User: The target is RNA polymerase subunit sigma from Actinomycetes.

Target sequence: MQRIVTLANAERAKAGCSPLRVNSRVQAAAQAHADDMAARNYYDHTSPDGSSAGDRMKRAGYRPGAWGENIHKSPKDPDTAMRDWMKSPGHRANILNCGYKDFGVGVNLSGNGPWWVQNFATKL

Starting antibody Fv: VH: QVQLVQSGAEVKKPGASVKVSCKASGYDINMGRIHWVRQAPGQGLEWMGYIWPRRGKTKYNEKFRGKATMTSDTSASTAYMELSSLRSDDTAVYYCARPSPDSLGLFYWGQGTTVTVSS VL: DIVMTQSPSTLSASVGDRVTITCKASQDILNFFAWYQQKPGKAPKLLISDASILQSGVPSRFSGSGSGTEFTLTISSLQPDDFATYFCQQYLSVPYTFGQGTKLEIK

In silico complex, binder last:
């Protein structure tokens, strides 16, 4: 968890963004999604019940004004997950969006994964 | 090589039904949702809904509730969309599609299945 | 339902022209927005996701911008291969909805 936060904020510093702050409710939403993808064996931003990352943050008690999500499956370590995200233009755009202030990481190391989630947000 | 391959064109009479198939390859069909999109002749695109094949969980555009039924056979890596009580205004090309893991945009598309309803 | 309105409905242009197509959402959709290209008899092709992210295999003359309620697709120097119909789409909330389309024709 902490390694992903450190690596994301290093990339943001290079881009001139302020660091993301870990928010416990945003992190709870990210962890719940990682656990759900592992438990129900799906790989999608949308949960089977139709919930978005924003809906999951609301359920965790956070009120997002803007939000984003990166997901990844299979990397065995956080450095590989971050490297892969930074190579992908859509994932990189979320990490380097200076407008996001709050952050959460979910990781599930189950044998059908690992499963990695980043949730990005600003308060409403 | 993710591919979505659909069943061939169908000609039906009003009142009949049709079941269009969408076979996924290069991907585990259980990993995400398959969407269905309709395009009537000379018209734009309409989102019909999606299915999560593993659990059969569906979400329909209300316009197509009762007309379309989405199902799946995960052992055959295939999604299905059935249209019932066909009318001439059901004549269209029907696509299956899915996002890549990078976004919710529909990156992978089937080739389309033309359904023609004529009396 | 979120209504997506494209303008213009038809656009005539010459090879080499810079063209823009706009799409307006009936409510704030943040950046949950895509552009598609469709040629006759073919499935749509995703050009741009999340308002501005160019998809793999799409030429760099295509770009997307906007957020909230107004979005723009730009082709910086029109090529013969670009004459097609273009659709916008929102995917913030179900039902996901497309714009009515913009047909780009050779002048």
């Amino acid at each position: 968890m902490q390694r992903i936060v450190t690596l994301a904020n290093a990339e943001r510093a290079k881009a001139g963004c302020s660091p993301l702050r870990v928010n416990s409710r945003v992190q709870a939403a990210a962890q719940a999604h990682a656990d759900d993808m592992a438990a129900r064996n799906y790989y999608d931003h949308t949960s089977p019940d139709g919930s978005s990352a924003g809906d999951r943050m609301k359920r965790a008690g956070y009120r997002p004004g803007a939000w984003g999500e990166n997901i990844h499956k299979s990397p065995k370590d956080p450095d590989t997950a971050m490297r892969d995200w930074m190579k992908s233009p859509g994932h990189r755009a979320n990490i380097l969006n200076c407008g996001y202030k709050d952050f959460g990481v979910g990781v599930n190391l189950s044998g059908n994964g690992p499963w990695w989630v980043q949730n990005f947000a600003t308060k409403l | 090589q993710v591919q979505l391959v659909q069943s061939g064109a169908e000609v039906k009479k009003p009142g009949a039904s049709v079941k269009v198939s969408c076979k996924a390859s290069g991907y585990d069909i259980n990993m995400g949702r398959i969407h269905w999109v309709r395009q009537a002749p000379g018209q734009g695109l309409e989102w019909m809904g999606y299915i999560w094949p593993r659990r059969g969980k569906t979400k329909y555009n209300e316009k197509f509730r009762g007309k379309a039924t989405m199902t799946s056979d995960t052992s055959a890596s295939t999604a299905y969309m059935e249209l019932s009580s066909l009318r001439s205004d059901d004549t269209a090309v029907y696509y299956c599609a899915r996002p890549s893991p990078d976004s919710l945009g529909l990156f992978y598309w089937g080739q389309g299945t033309t359904v023609t309803v004529s009396s | 339902d979120i209504v997506m309105t494209q303008s213009p409905s038809t656009l005539s242009a010459s090879v080499g022209d810079r063209v823009t197509i706009t799409c307006k959402a009936s409510q704030d959709i943040l950046n949950f927005f895509a552009w598609y290209q469709q040629k006759p008899g073919k499935a749509p092709k995703l050009l741009i996701s999340d308002a501005s992210i160019l998809q793999s295999g799409v030429p760099s003359r295509f770009s997307g911008s906007g957020s909230g309620t107004e979005f723009t697709l730009t082709i910086s120097s029109l090529q013969p291969d670009d004459f097609a119909t273009y659709f916008c789409q929102q995917y913030l909330s179900v039902p996901y909805t497309f714009g009515q389309g913009t047909k780009l024709e050779i002048k």

Expert: All structures and outcomes here come from computed predictions, not from measurements of binding.

User: Numbering each chain sequentially, what does light F32A do?

Expert: Light Phe32, in CDR-L1, rests against target Trp67. The mutant is expected to be a far weaker binder than its parent, the starting design. It has no reliable bound pose, perhaps because alanine is too short to reach the tryptophan.

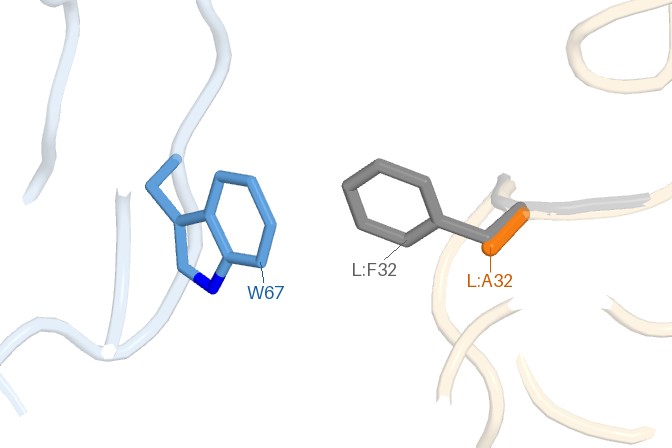
Light F32A is overlaid on the parent's pose beside target Trp67, with the old side chain gray, the new one orange and the target blue. Only one of the repeated predictions is pictured each time, with dashes for its possible hydrogen bonds; the text counts only contacts that most of the models share.

User: What about heavy W52F?

Expert: Heavy Trp52, in CDR-H2, lies against target Arg40, Tyr42 and Pro48. A far weaker binder is expected, so the parent stays. No dependable pose emerges, leaving it unclear why the smaller ring fares poorly in this background.

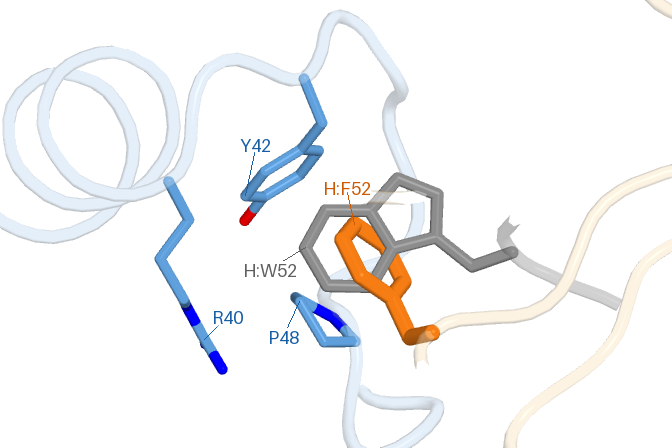
Heavy W52F is shown with target Arg40, Tyr42 and Pro48.

User: And light F32K?

Expert: This again replaces the phenylalanine on target Trp67. The mutant is expected to be a far stronger binder and becomes the parent. Light Lys32 still lies against Trp67 and adds a hydrogen bond to its backbone, while heavy Met31 gains contact with target Tyr42. Lysine probably suits the site because it pairs a long hydrocarbon stem with a hydrogen-bonding tip.

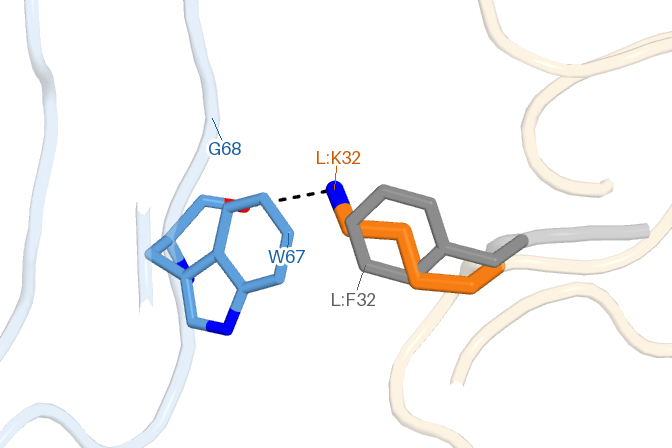
Light F32K is shown with target Trp67 and Gly68.

User: How do heavy P101G and light I53V fare together?

Expert: Heavy Pro101, in CDR-H3, touches target Tyr43 and makes a backbone hydrogen bond to His45. Light Ile53, in CDR-L2, covers target Pro89, Gly90 and Ala93 on a helix. The pair is expected to give a far weaker binder and is dropped. Without a trustworthy pose or separate mutants, neither mutation can be blamed.

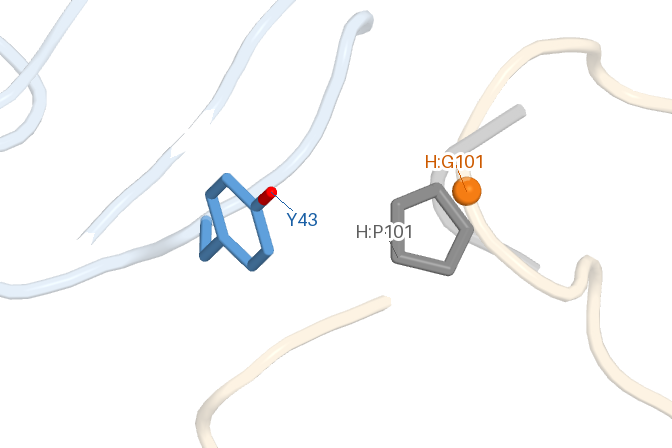
Heavy P101G is overlaid on the parent's pose beside target Tyr43.

User: What happens with heavy D102H?

Expert: Heavy Asp102, in CDR-H3, hydrogen-bonds to target Ser88. With histidine, the design is expected to be a far weaker binder, so aspartate stays. Heavy His102 touches target Gly90 and His91 and makes a backbone hydrogen bond to His45, but loses the Ser88 bond. A compact, negatively charged acceptor may fit this polar spot better than a ring.

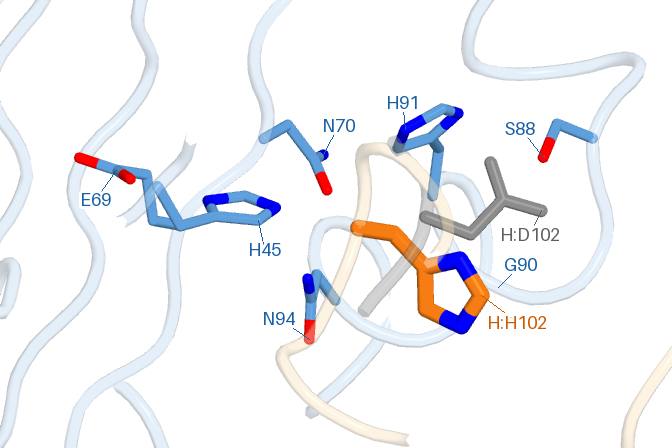
Heavy D102H is shown among target residues including His45, Ser88, Gly90 and His91.

User: And light L54I?

Expert: Light Leu54, in CDR-L2, only grazes target Pro89. Predicted binding is about the same, and the parent stands. Isoleucine is equally peripheral, which probably explains the tolerance. Elsewhere, heavy Lys57 meets target Pro48 and heavy Asp102 hydrogen-bonds to target His91, without evident benefit.

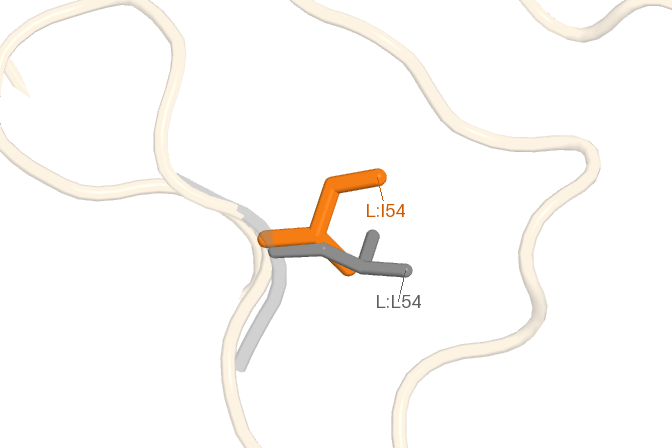
Light L54I is shown with no target residue near enough to draw.

User: What about heavy W52F with light I53V?

Expert: In this parent, heavy Trp52 touches target Tyr42, Asp44 and Pro48, and light Ile53 touches target Pro89, Gly90 and Ala93. This mutant is expected to be a stronger binder, and both mutations join light F32K in the parent.

Heavy Phe52 sits against target Asp44, Thr46, Ser47 and Pro48, while light Val53 keeps only target Pro89. Heavy Arg33 gains packing with target Asp44, heavy Asp102 meets target Gly90, and heavy Pro101 adds a backbone hydrogen bond to target His91. The smaller side chains may let neighboring loops settle closer, though neither earns the credit alone. Each appeared earlier in a mutant predicted to bind far more weakly, so context seems to matter.

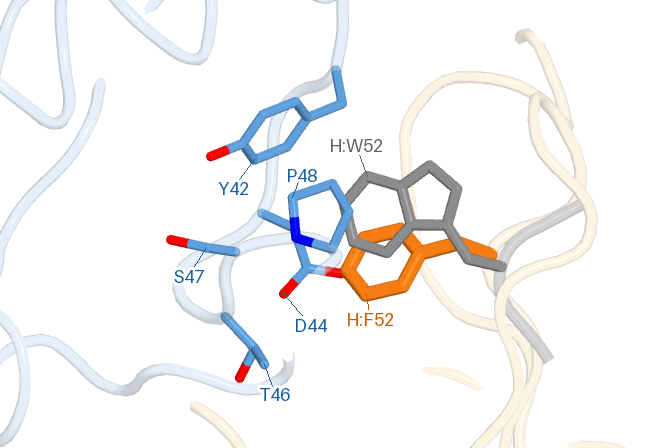
Heavy W52F is shown with target Tyr42, Asp44, Thr46, Ser47 and Pro48.

User: What does heavy Y50L do?

Expert: Heavy Tyr50, in CDR-H2, brushes target Thr46 and Gly50. A weaker binder is expected, so tyrosine is retained. Leucine makes no lasting target contact, and heavy Asp102 loses target Gly90. The ring may brace nearby loops, since its own slight contacts hardly explain the result.

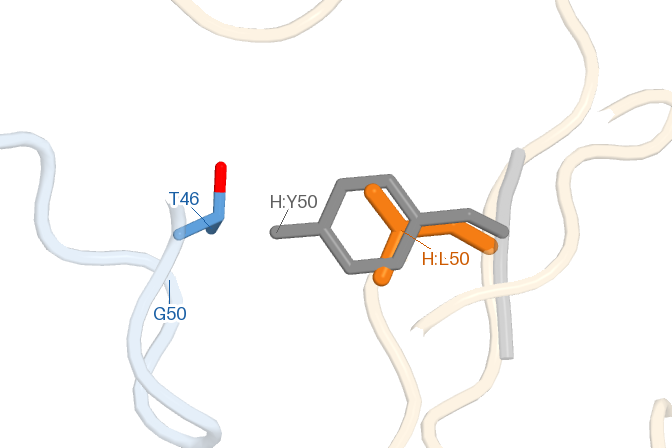
Heavy Y50L is shown with target Thr46 and Gly50.

User: And heavy R55F?

Expert: Heavy Arg55, in CDR-H2, lies against target Arg40. The mutant is expected to be a stronger binder and takes over as parent. Heavy Phe55 spans target Arg40, Tyr42 and Pro48. Heavy Phe52 trades target Thr46 and Ser47 for Tyr42, and heavy Lys57 reaches target Pro48. The ring likely suits this aromatic and proline surface, and it also avoids placing two positive charges together.

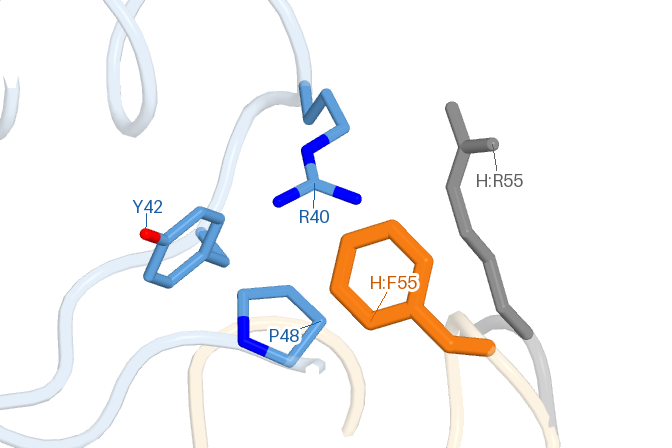
Heavy R55F is shown with target Arg40, Tyr42 and Pro48.

User: How about heavy R54W with light D50T?

Expert: Heavy Arg54, in CDR-H2, rests on target Asn41 and hydrogen-bonds to its backbone. Light Asp50, in CDR-L2, just reaches target Asn94. The combination is expected to be a weaker binder and is set aside. Heavy Trp54 merely skims target Arg40, and light Thr50 has no stable contact. Losing the Asn41 bond is a plausible cause, but the mutations are not separated.

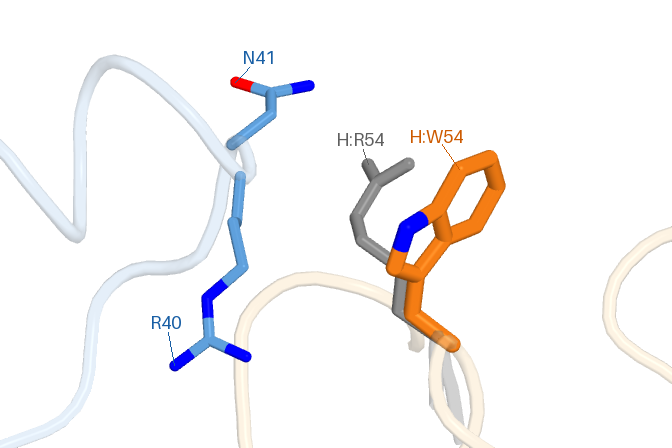
Heavy R54W is shown with target Arg40 and Asn41.

User: What about heavy R33N with light K32F?

Expert: Heavy Arg33, in CDR-H1, lies against target Asp44 and Thr46, with a salt bridge and backbone hydrogen bond to the former and a hydrogen bond to the latter. Light Lys32 touches target Trp67 and bonds to its backbone. The expectation is a weaker binder, so both residues stay.

Heavy Asn33 keeps only the backbone bond, and light Phe32 only the packing. The heavy chain also loses contacts from Phe52, Pro101 and Leu104 to target Asp44, His91 and His45, respectively, although light Val53 and Leu92 gain target Gly90 and Trp67. Lost polar bonds probably matter, as light F32K suggests, but the share due to heavy R33N is unknown.

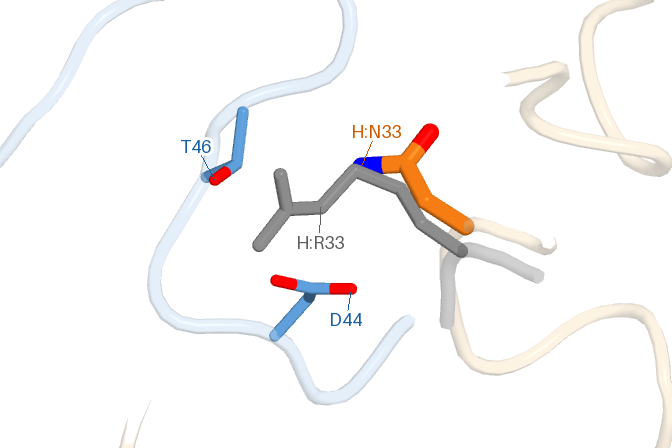
Heavy R33N is shown with target Asp44 and Thr46.

User: And light N31D?

Expert: Light Asn31, in CDR-L1, lightly touches target Trp67 and Tyr100. The mutant is expected to bind about as well as the parent, which stays. Aspartate makes the same faint contacts, so its charge apparently finds little to engage.

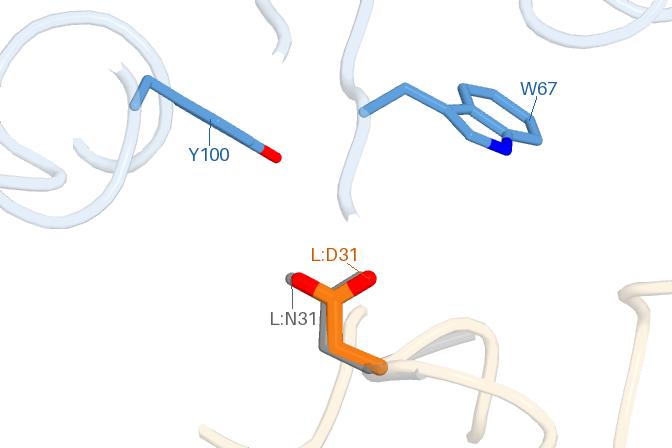
Light N31D is shown with target Trp67 and Tyr100.

User: What does heavy P101G do alone?

Expert: Heavy Pro101 now touches target Tyr43 and makes backbone hydrogen bonds to His45 and His91. Expected binding is essentially unchanged, and proline is kept. Glycine retains only the His45 bond, heavy Leu104 loses target His45, and light Val53 gains target Gly90. The proline ring seems dispensable here, so the earlier double mutant's result may reflect that pairing or that parent.

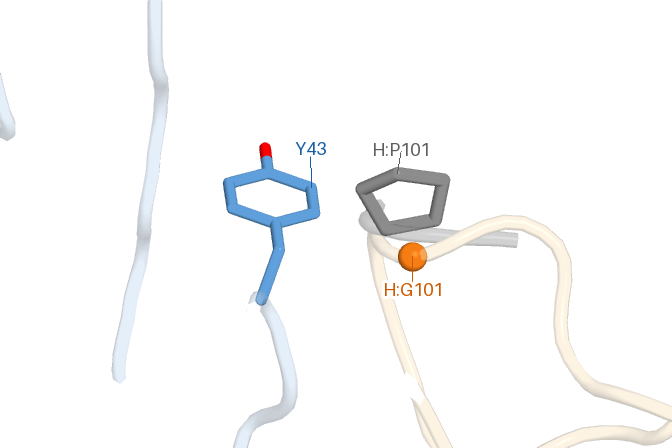
Heavy P101G is shown with target Tyr43.

User: How about light N31I?

Expert: This replaces the same asparagine at the edge of target Trp67 and Tyr100. Neither a stronger nor a weaker binder is expected, so the parent remains. Isoleucine grazes target Asn97 and Tyr100, again suggesting a position too peripheral to matter much.

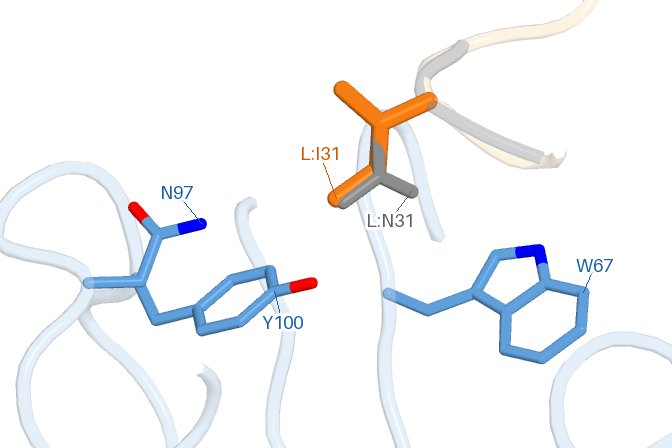
Light N31I is shown with target Trp67, Asn97 and Tyr100.

User: And heavy G32I?

Expert: Heavy Gly32, in CDR-H1, has marginal contact with target Tyr43 and Asp44. The mutant is expected to be a comparable binder and is not carried forward. Isoleucine settles against Asp44, and light Val53 gains target Gly90. Hydrocarbon beside a charged residue may simply add little.

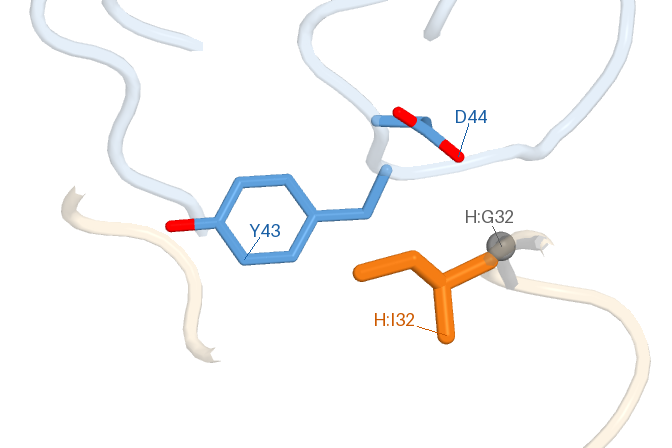
Heavy G32I is shown with target Tyr43 and Asp44.

User: Which design comes out best overall?

Expert: The current parent does, carrying heavy W52F and R55F with light F32K and I53V. It is expected to be a far stronger binder than the start, and its interface is confidently predicted.

Its sequence: VH: QVQLVQSGAEVKKPGASVKVSCKASGYDINMGRIHWVRQAPGQGLEWMGYIFPRFGKTKYNEKFRGKATMTSDTSASTAYMELSSLRSDDTAVYYCARPSPDSLGLFYWGQGTTVTVSS VL: DIVMTQSPSTLSASVGDRVTITCKASQDILNKFAWYQQKPGKAPKLLISDASVLQSGVPSRFSGSGSGTEFTLTISSLQPDDFATYFCQQYLSVPYTFGQGTKLEIK

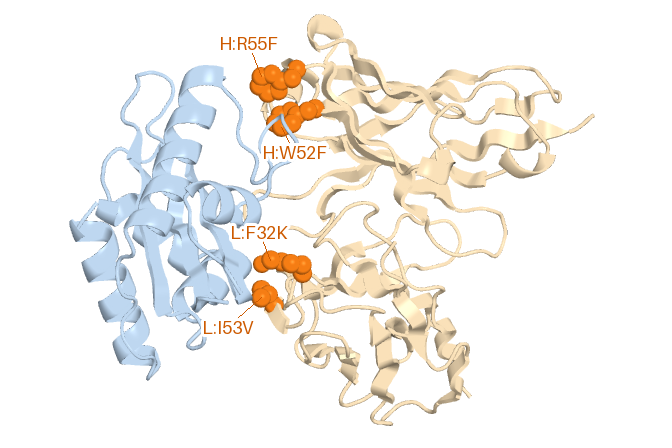
The whole complex shows the target in pale blue, the binder in pale orange and side chains that differ from the start as orange spheres.

User: What does this target want from a binder?

Expert: The predictions favor a heavy chain that covers target Arg40 through Pro48. Phenylalanines at heavy 52 and 55 share target Tyr42 and Pro48, though Phe52 is favored only alongside the light mutations. Around them, heavy Met31 pairs backbones with target Tyr43, heavy Arg33 bonds to target Asp44 and Thr46, and heavy Arg54 bonds to the backbone of target Asn41.

Elsewhere, they favor a small acceptor at heavy 102 for target Ser88, a long hydrogen-bond donor at light 32 for target Trp67, and a modest hydrophobic residue at light 53 for target Pro89.

They disfavor alanine or phenylalanine at light 32, histidine at heavy 102 and leucine at heavy 50. Replacing heavy Arg33 or Arg54 also looks risky, though that evidence comes from double mutants. Light 31 and 54 and heavy 32 tolerate the mutations tried without gain, while changes at heavy 52, heavy 101 and light 53 need judging in the context of their parent.